# A nanobody against a DUF3782 domain-containing protein

The surface this nanobody covers is made of a helical stretch and neighbouring loops toward the C-terminal end of its target, a DUF3782 domain-containing protein from a Magnetococcales bacterium. Charged and polar side chains mingle there with nonpolar ones. Every structure and binding effect described here is inferred by computation, not observed in an experiment.

Target sequence: MEIDLLVVNTEVVVLVEVKSRLTEDDVREHLTRLAEFKDFFREYADKRIMGAVAGIVIGESVERFAVNEGLFVMVQSGESMQFANDPEFQPRVW

Starting nanobody: QVQLQESGGGLVQPGGSLRLSCAASGTTIEYNGLGWYRQAPGKERELVASIFSNDGTTYAESVEGRFTISRDNVKNTLYLQMNSLKPEDTAMYYCRDTYDFSWGQGTQVTVSS

Predicted starting complex, target first:
């Protein structure tokens, strides 16, 4: 199992998938990683697992799909990254 | 255009139960994430519960174990079952699509002895 970025604190682990152009297949593959994560990394079994995807280019349908599956979505806007999720969004916990 | 219509609110005593409904039109809730939010007077609107297209859920800490979010894809309707209601649950309750930021008019829940 390969993971682009793992963000860890005492209670939460966030699995981040990063692409220059994010596709729906990339999101589905990442959802599979999220579903399997604790089986492969038992040291995190007590953590709350969350998912995020990020891209320079994300189509509206892919963005909508990822948000609807409970993922944080980060998209490039100018020189910075912005969440596509609304400010009150709370992600799915795996 | 997405339209969401909340119903099922009312006056209830502490410890009571209510079930809120959110009828959706202009979108299909089967493939969408959806959430319930509430706003008490003088406070900011807060998330109560979300349900995602994969049926995963998230609850605010203050309601976990007491409230249950669910949906009926045939009726295109989102529900919030509220049990063990407390005075601090008094608020206007709104449903919303997780991706689309449209709000409905809300339904008032008042918990008072």
């Amino acid at each position: 199992m390969e993971i682009d970025l793992l963000v860890v604190n005492t209670e939460v682990v966030v699995l981040v998938e990063v692409k220059s152009r994010l596709t729906e297949d990339d999101v589905r593959e990442h959802l599979t990683r999220l579903a399997e994560f604790k089986d492969f990394f038992r040291e995190y079994a007590d953590k709350r697992i969350m998912g995020a995807v990020a891209g320079i280019v994300i189509g509206e349908s892919v963005e909508r799909f990822a948000v609807n599956e409970g993922l944080f979505v980060m998209v490039q806007s100018g020189e910075s990254m912005q969440f596509a999720n609304d400010p009150e969004f709370q992600p799915r916990v795996w | 255009q997405v339209q969401l219509q909340e119903s099922g609110g009312g006056l209830v005593q502490p410890g009571g139960s209510l079930r809120l409904s959110c009828a959706a039109s202009g979108t299909t809730i089967e493939y969408n994430g959806l959430g319930w939010y509430r706003q008490a007077p003088g406070k900011e609107r807060e998330l109560v519960a979300s349900i995602f297209s994969n049926d995963g859920t998230t609850y605010a800490e203050s309601v976990e174990g007491r409230f249950t979010i669910s949906r009926d894809n045939v009726k295109n309707t989102l529900y919030l079952q509220m049990n063990s209601l407390k005075p601090e649950d008094t608020a206007m309750y709104y449903c919303r699509d997780t991706y689309d930021f449209s709000w409905g008019q809300g339904t008032q829940v008042t918990v008072s002895s």

Residues are numbered sequentially along each chain, not by an antibody scheme, and mutations are always in the binder. Each design is made from the baseline, the best design so far, and compared with it.

## CDR2 and the surrounding loops

Does F52→Q leave the binder's predicted affinity intact? No, it drops steeply, and the starting design remains the baseline. In CDR2, the binder's F52 lies against target N68, E69, G70, F89, P91 and R92, bridging the helix end and a loop. With glutamine, no reliable binding arrangement emerges. A flexible amide is probably a poor substitute for a broad, rigid ring.

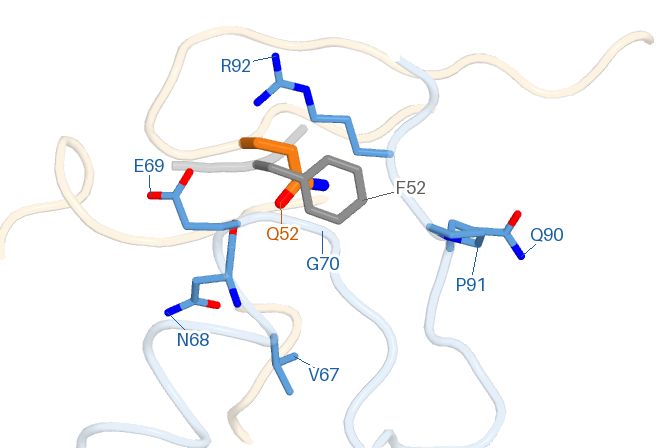
F52→Q near target N68, E69, G70, P91 and R92, with the old side chain gray, the new one orange and target residues blue. Here and below, any dashes link polar atoms that lie close in one sampled model; the discussion ignores those that don't recur across predictions.

True or false: N32→Y + F52→T changes predicted binding very little. False; it deteriorates sharply. The binder's N32, in CDR1, hydrogen-bonds to target N68 in the baseline, but this variant cannot be placed with confidence. Threonine seems too short to cover what F52 covers, although the tyrosine may share the blame.

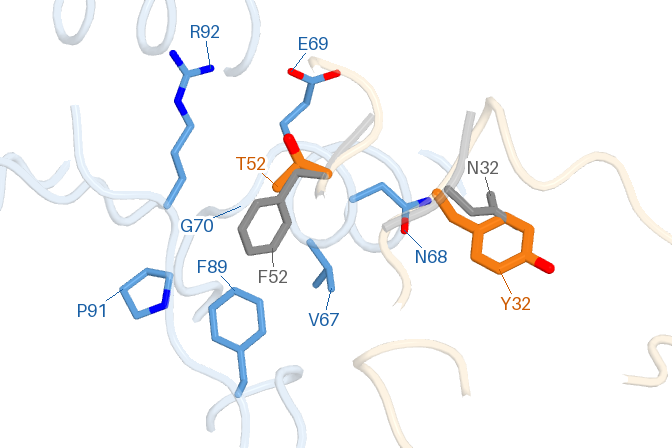
N32→Y + F52→T overlaid on the earlier pose, near target N68, E69, F89 and P91.

Which is expected to bind more tightly, the F52→R variant or the baseline? The baseline, by a wide margin. The ring's contacts give way to an uncertain pose. Arginine could in principle pair with target E69, but it also brings positive charge close to target R92 and lacks the ring's compact nonpolar surface.

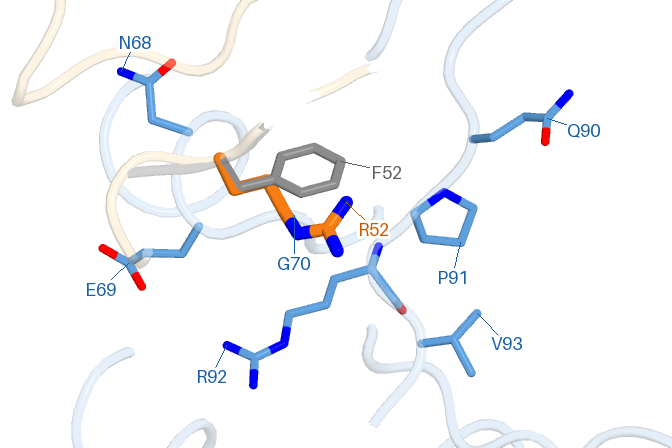
F52→R overlaid on the earlier pose, near target E69, G70, P91 and R92.

True or false: S53→G + T98→N + Y99→W would outperform the baseline in predicted binding. True, and this design becomes the baseline. In CDR2, glycine gives up the serine side chain's hydrogen bonds to target N68 and E69 but keeps the backbone-to-backbone bond with N68. In CDR3, T98 only grazes target V67 and D86, whereas N98 rests on target F89. The larger W99 keeps the tyrosine's contacts with target E63, R64 and V67 and reaches E60 too.

Elsewhere, binder Y37 gains a hydrogen bond to the backbone of target E88. Binder T58 loses its bond to the backbone of target P91, and binder R96 its salt bridge with target E88. Better packing may outweigh the lost polar contacts, but no single mutation can be credited.

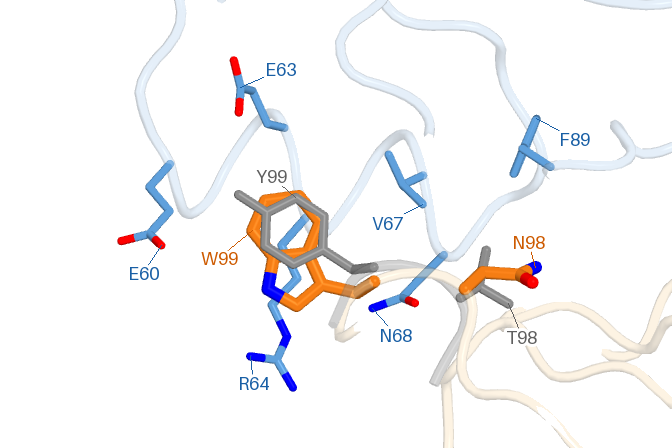
T98→N and Y99→W beside target E60, E63, R64, V67 and F89.

Is the N54→G variant predicted to bind more tightly than the baseline? No, binding is essentially unchanged, so N54 stays. This CDR2 asparagine hydrogen-bonds to target E69 and R92 and leans on E69, while glycine offers only a backbone bond to E69. The side chain's bonds may be worth little more than the bonds to water they replace.

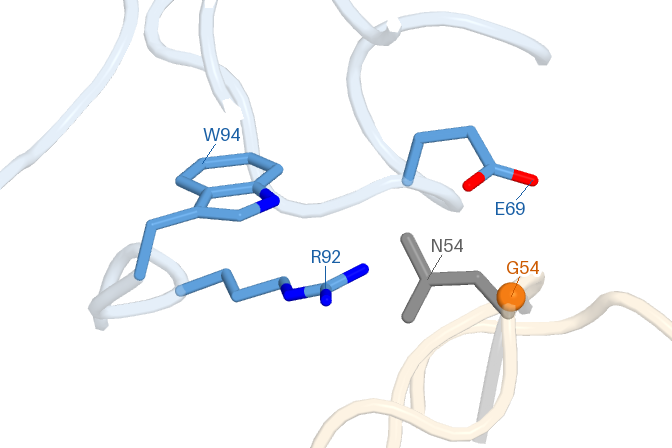
N54→G beside target E69, R92 and W94.

Does the computed affinity survive F52→R + G53→S? No, it falls a long way. In the baseline, binder F52 covers target E69, G70, P91 and R92, and binder G53 bonds to the backbone of target N68. The variant finds no dependable pose. Arginine alone was already damaging, and restoring the original serine does not rescue it.

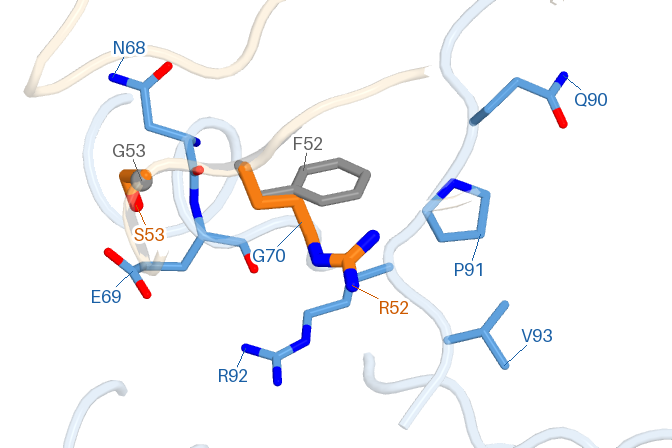
F52→R + G53→S overlaid on the earlier pose, near target N68, E69, P91 and R92.

## Contacts across the CDRs

True or false: G33→Y makes little difference to modelled binding. False; binding becomes much weaker. The binder's G33, in CDR1, hydrogen-bonds through its backbone to target N68, and with tyrosine the complex is no longer convincingly predicted. The backbone approaches the target so closely here that a bulky ring probably has no room.

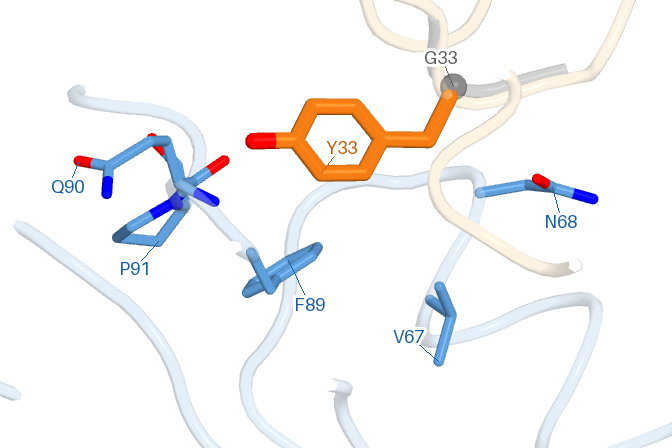
G33→Y overlaid on the earlier pose, near target V67, N68, F89 and P91.

Compare the T58→N variant with the baseline: which is predicted to hold the target more tightly? The variant, by far, and it takes over as the baseline. The CDR2 threonine only brushes target P91, R92 and V93. Asparagine lies against V93 and hydrogen-bonds to its backbone, while binder N54 switches from a side-chain bond to a backbone bond with target E69. This mutation is made alone, so the gain belongs to it. The amide likely reaches a backbone group that the shorter threonine cannot.

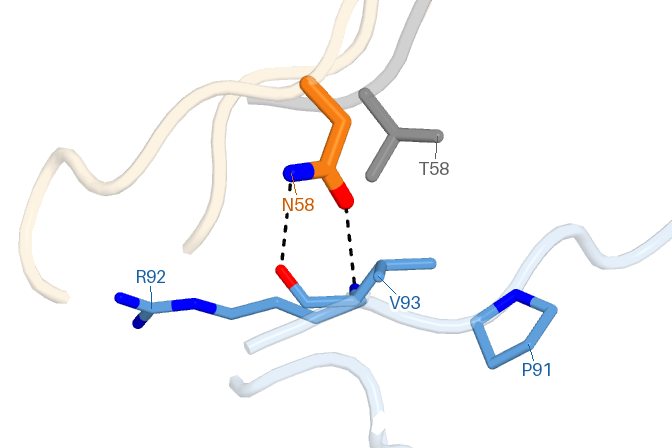
T58→N beside target P91, R92 and V93.

True or false: F52→D + W99→D + F101→R is expected to outperform the baseline. False, it underperforms badly and has no settled pose. In the baseline, binder F52 fills its CDR2 site, W99 lies along the target helix, and F101 in CDR3 contacts target N85 and D86. Charges replace all these rings, and the aspartates would sit near target glutamates E69 and E63. Lost packing and repulsion are both plausible, but the mutations' effects cannot be separated.

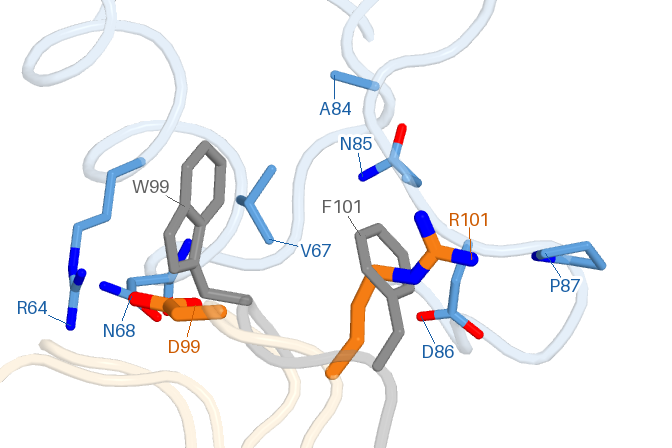
W99→D and F101→R overlaid on the earlier pose, near target R64, V67, N85 and D86.

Does F52→D + N58→W give tighter predicted binding than the baseline? No; binding is far weaker, and the binder's placement is uncertain. Aspartate removes the ring that covers target G70 and P91, while tryptophan removes the amide that bonds to the backbone of target V93. Either loss could be costly.

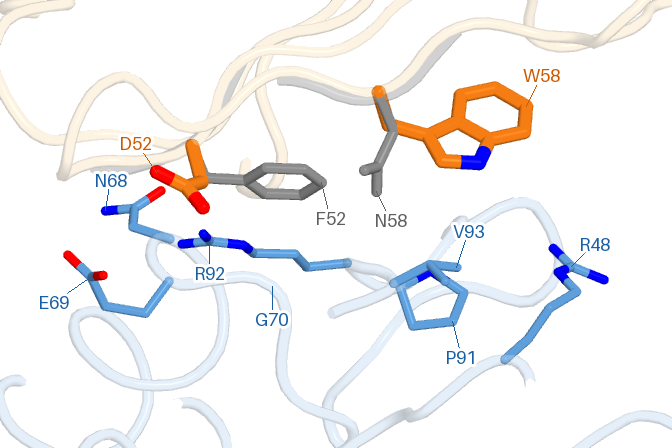
F52→D + N58→W overlaid on the earlier pose, near target E69, P91, R92 and V93.

Does Y31→R preserve the expected affinity? Yes, affinity is about the same, and the baseline keeps Y31. Both side chains at this CDR1 position make only glancing contact with target N68. That peripheral location probably explains why a ring and a positive charge serve equally well.

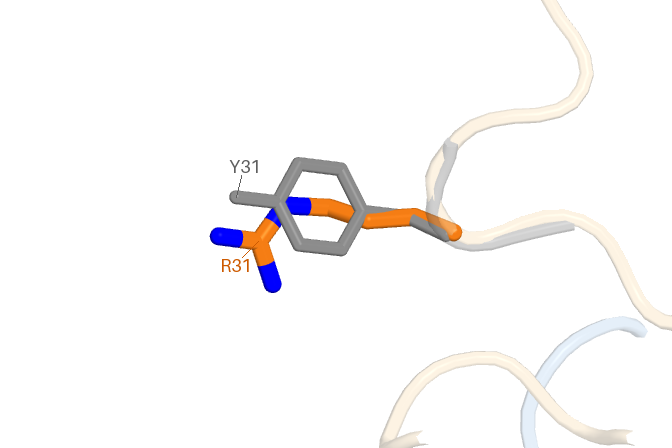
Y31→R, with no target residue close enough to be drawn.

## Around target E69 and R92

True or false: F52→G has little effect on computed binding. False; binding worsens greatly. The ring's contacts with target E69, G70, P91 and R92 have no replacement, and no trustworthy pose remains. Glycine adds neither charge nor bulk, which suggests that losing the ring is damaging in itself, though a looser loop could contribute.

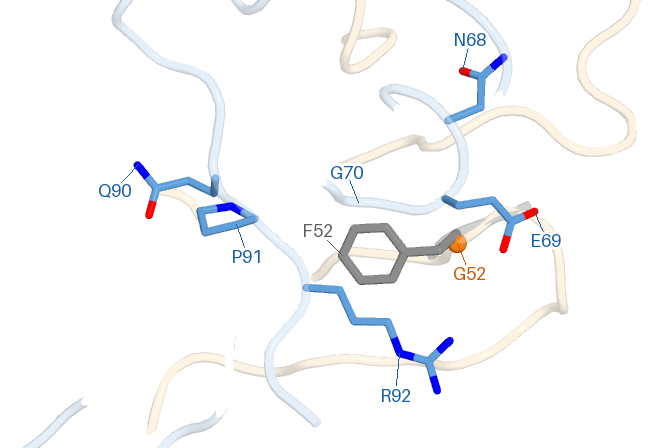
F52→G overlaid on the earlier pose, near target E69, G70, P91 and R92.

Between the G56→K variant and the baseline, which is the tighter binder in prediction? The baseline, by a large margin. The binder's G56, in CDR2, sits at the edge of contact with target R92, and the lysine variant lacks a credible pose. A long, positive side chain may crowd or repel that arginine.

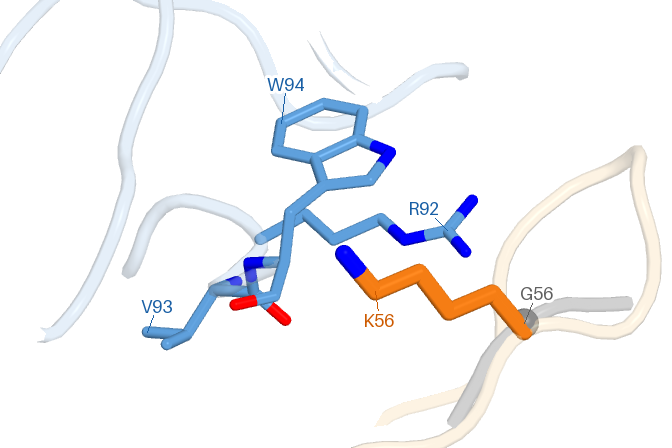
G56→K overlaid on the earlier pose, near target R92, V93 and W94.

True or false: G56→S + W99→Y would beat the baseline in modelled binding. True, and both mutations are carried forward. Where glycine scarcely meets target R92, serine hydrogen-bonds to it; a small, neutral hydroxyl plausibly fits where lysine does not. The restored Y99 keeps contact with target R64 and V67 but gives up E60 and E63. Binder W103 gains a hydrogen bond to target E88, and binder N54 loses its bond to target R92. Neither mutation is tested alone, but tryptophan's wider reach is evidently not essential.

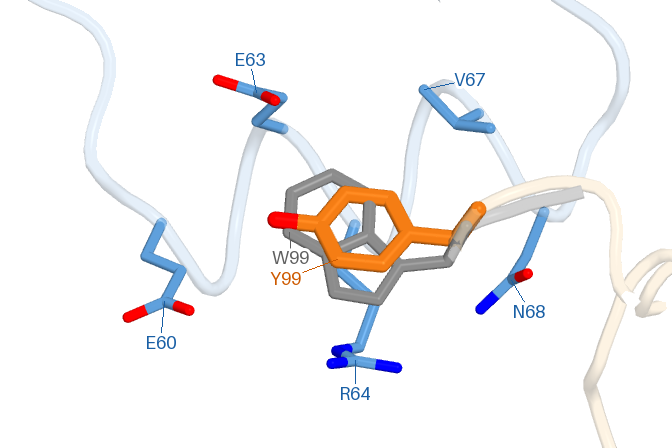
W99→Y beside target E60, E63, R64 and V67.

Is F52→R + N54→S expected to bind more tightly than the baseline? No; it is much weaker, with no well-defined pose. The baseline has the F52 ring in its site, and binder N54 touching target E69 and bonding to it through the backbone. Since position 54 tolerated glycine earlier and F52→R was harmful alone, arginine is the likelier cause.

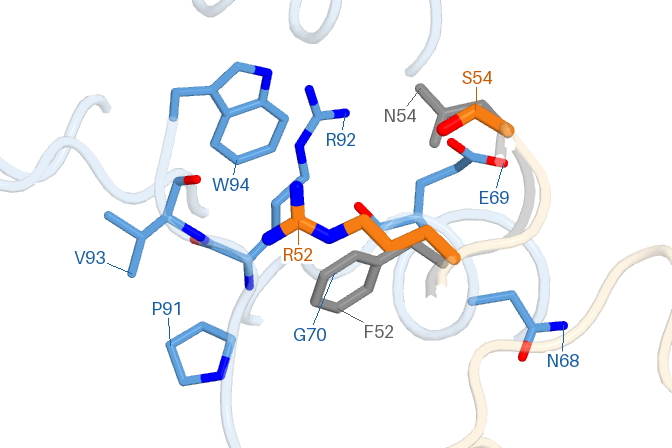
F52→R + N54→S overlaid on the earlier pose, near target E69, G70, P91 and R92.

Does G33→N + F52→Y + G53→S leave predicted affinity intact? No, it drops sharply, and the baseline stands. Binder N33 keeps the backbone bond to target N68, presses against that residue and bonds to the backbone of target V67. Y52 keeps the ring's packing and adds hydrogen bonds to the backbone of target Q90, P91 and R92. S53 retains its backbone bond, contacts N68 and bonds to target E69.

Binder Y37 and R96 also gain contacts with target E88. However, binder N54 loses its backbone bond to target E69, N58 its bond to target V93, and N98 its packing on target F89. The added bulk may shift the binder off these contacts, though the contacts alone do not explain so large a drop. More hydrogen bonds need not make a better design.

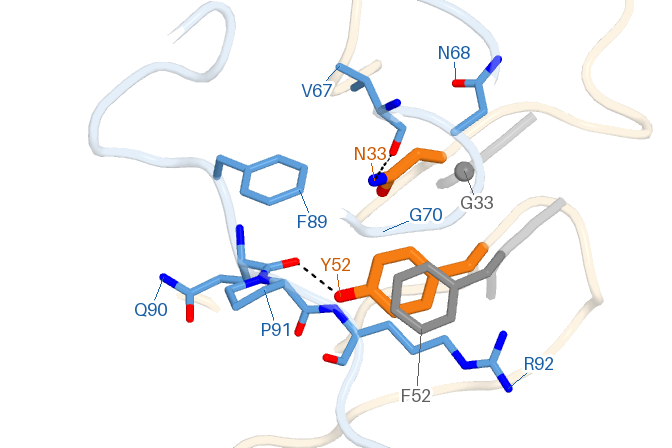
G33→N and F52→Y beside target V67, N68, Q90, P91 and R92.

## The interface as a whole

The best design carries S53→G + G56→S + T58→N + T98→N. It is predicted to bind far better than the starting nanobody, with a confidently modelled interface.

Final sequence: QVQLQESGGGLVQPGGSLRLSCAASGTTIEYNGLGWYRQAPGKERELVASIFGNDSTNYAESVEGRFTISRDNVKNTLYLQMNSLKPEDTAMYYCRDNYDFSWGQGTQVTVSS

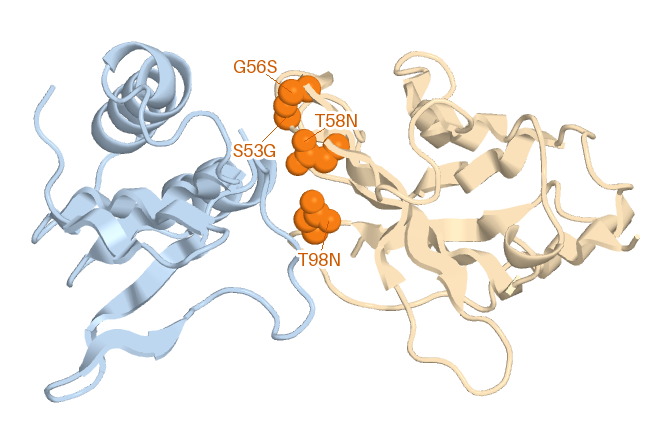
The final complex, with the target pale blue, the binder pale orange and side chains that differ from the start as orange spheres.

The predictions favor phenylalanine at binder position 52, against target E69, G70, P91 and R92. They favor asparagine at 58, bonding to the backbone of target V93. The preferred design has glycines at 33 and 53, whose backbones bond to target N68, and a small serine at 56 for target R92, although G53 and S56 are never tested alone.

In CDR3, an aromatic residue at 99, tyrosine or tryptophan, covers target R64 and V67. Binder N98 rests on target F89, and binder R96 and F101 engage target D86. From the framework, Y37 and L47 meet target Q90 and W103 meets target E88, though these contacts are not probed by mutation. Binder positions 31 and 54 appear more forgiving.

The predictions argue against replacing the ring at 52 with a small, polar or charged side chain, against a bulky residue at 33, and against lysine at 56. They also caution against enlarging 33, 52 and 53 together, even when doing so adds hydrogen bonds.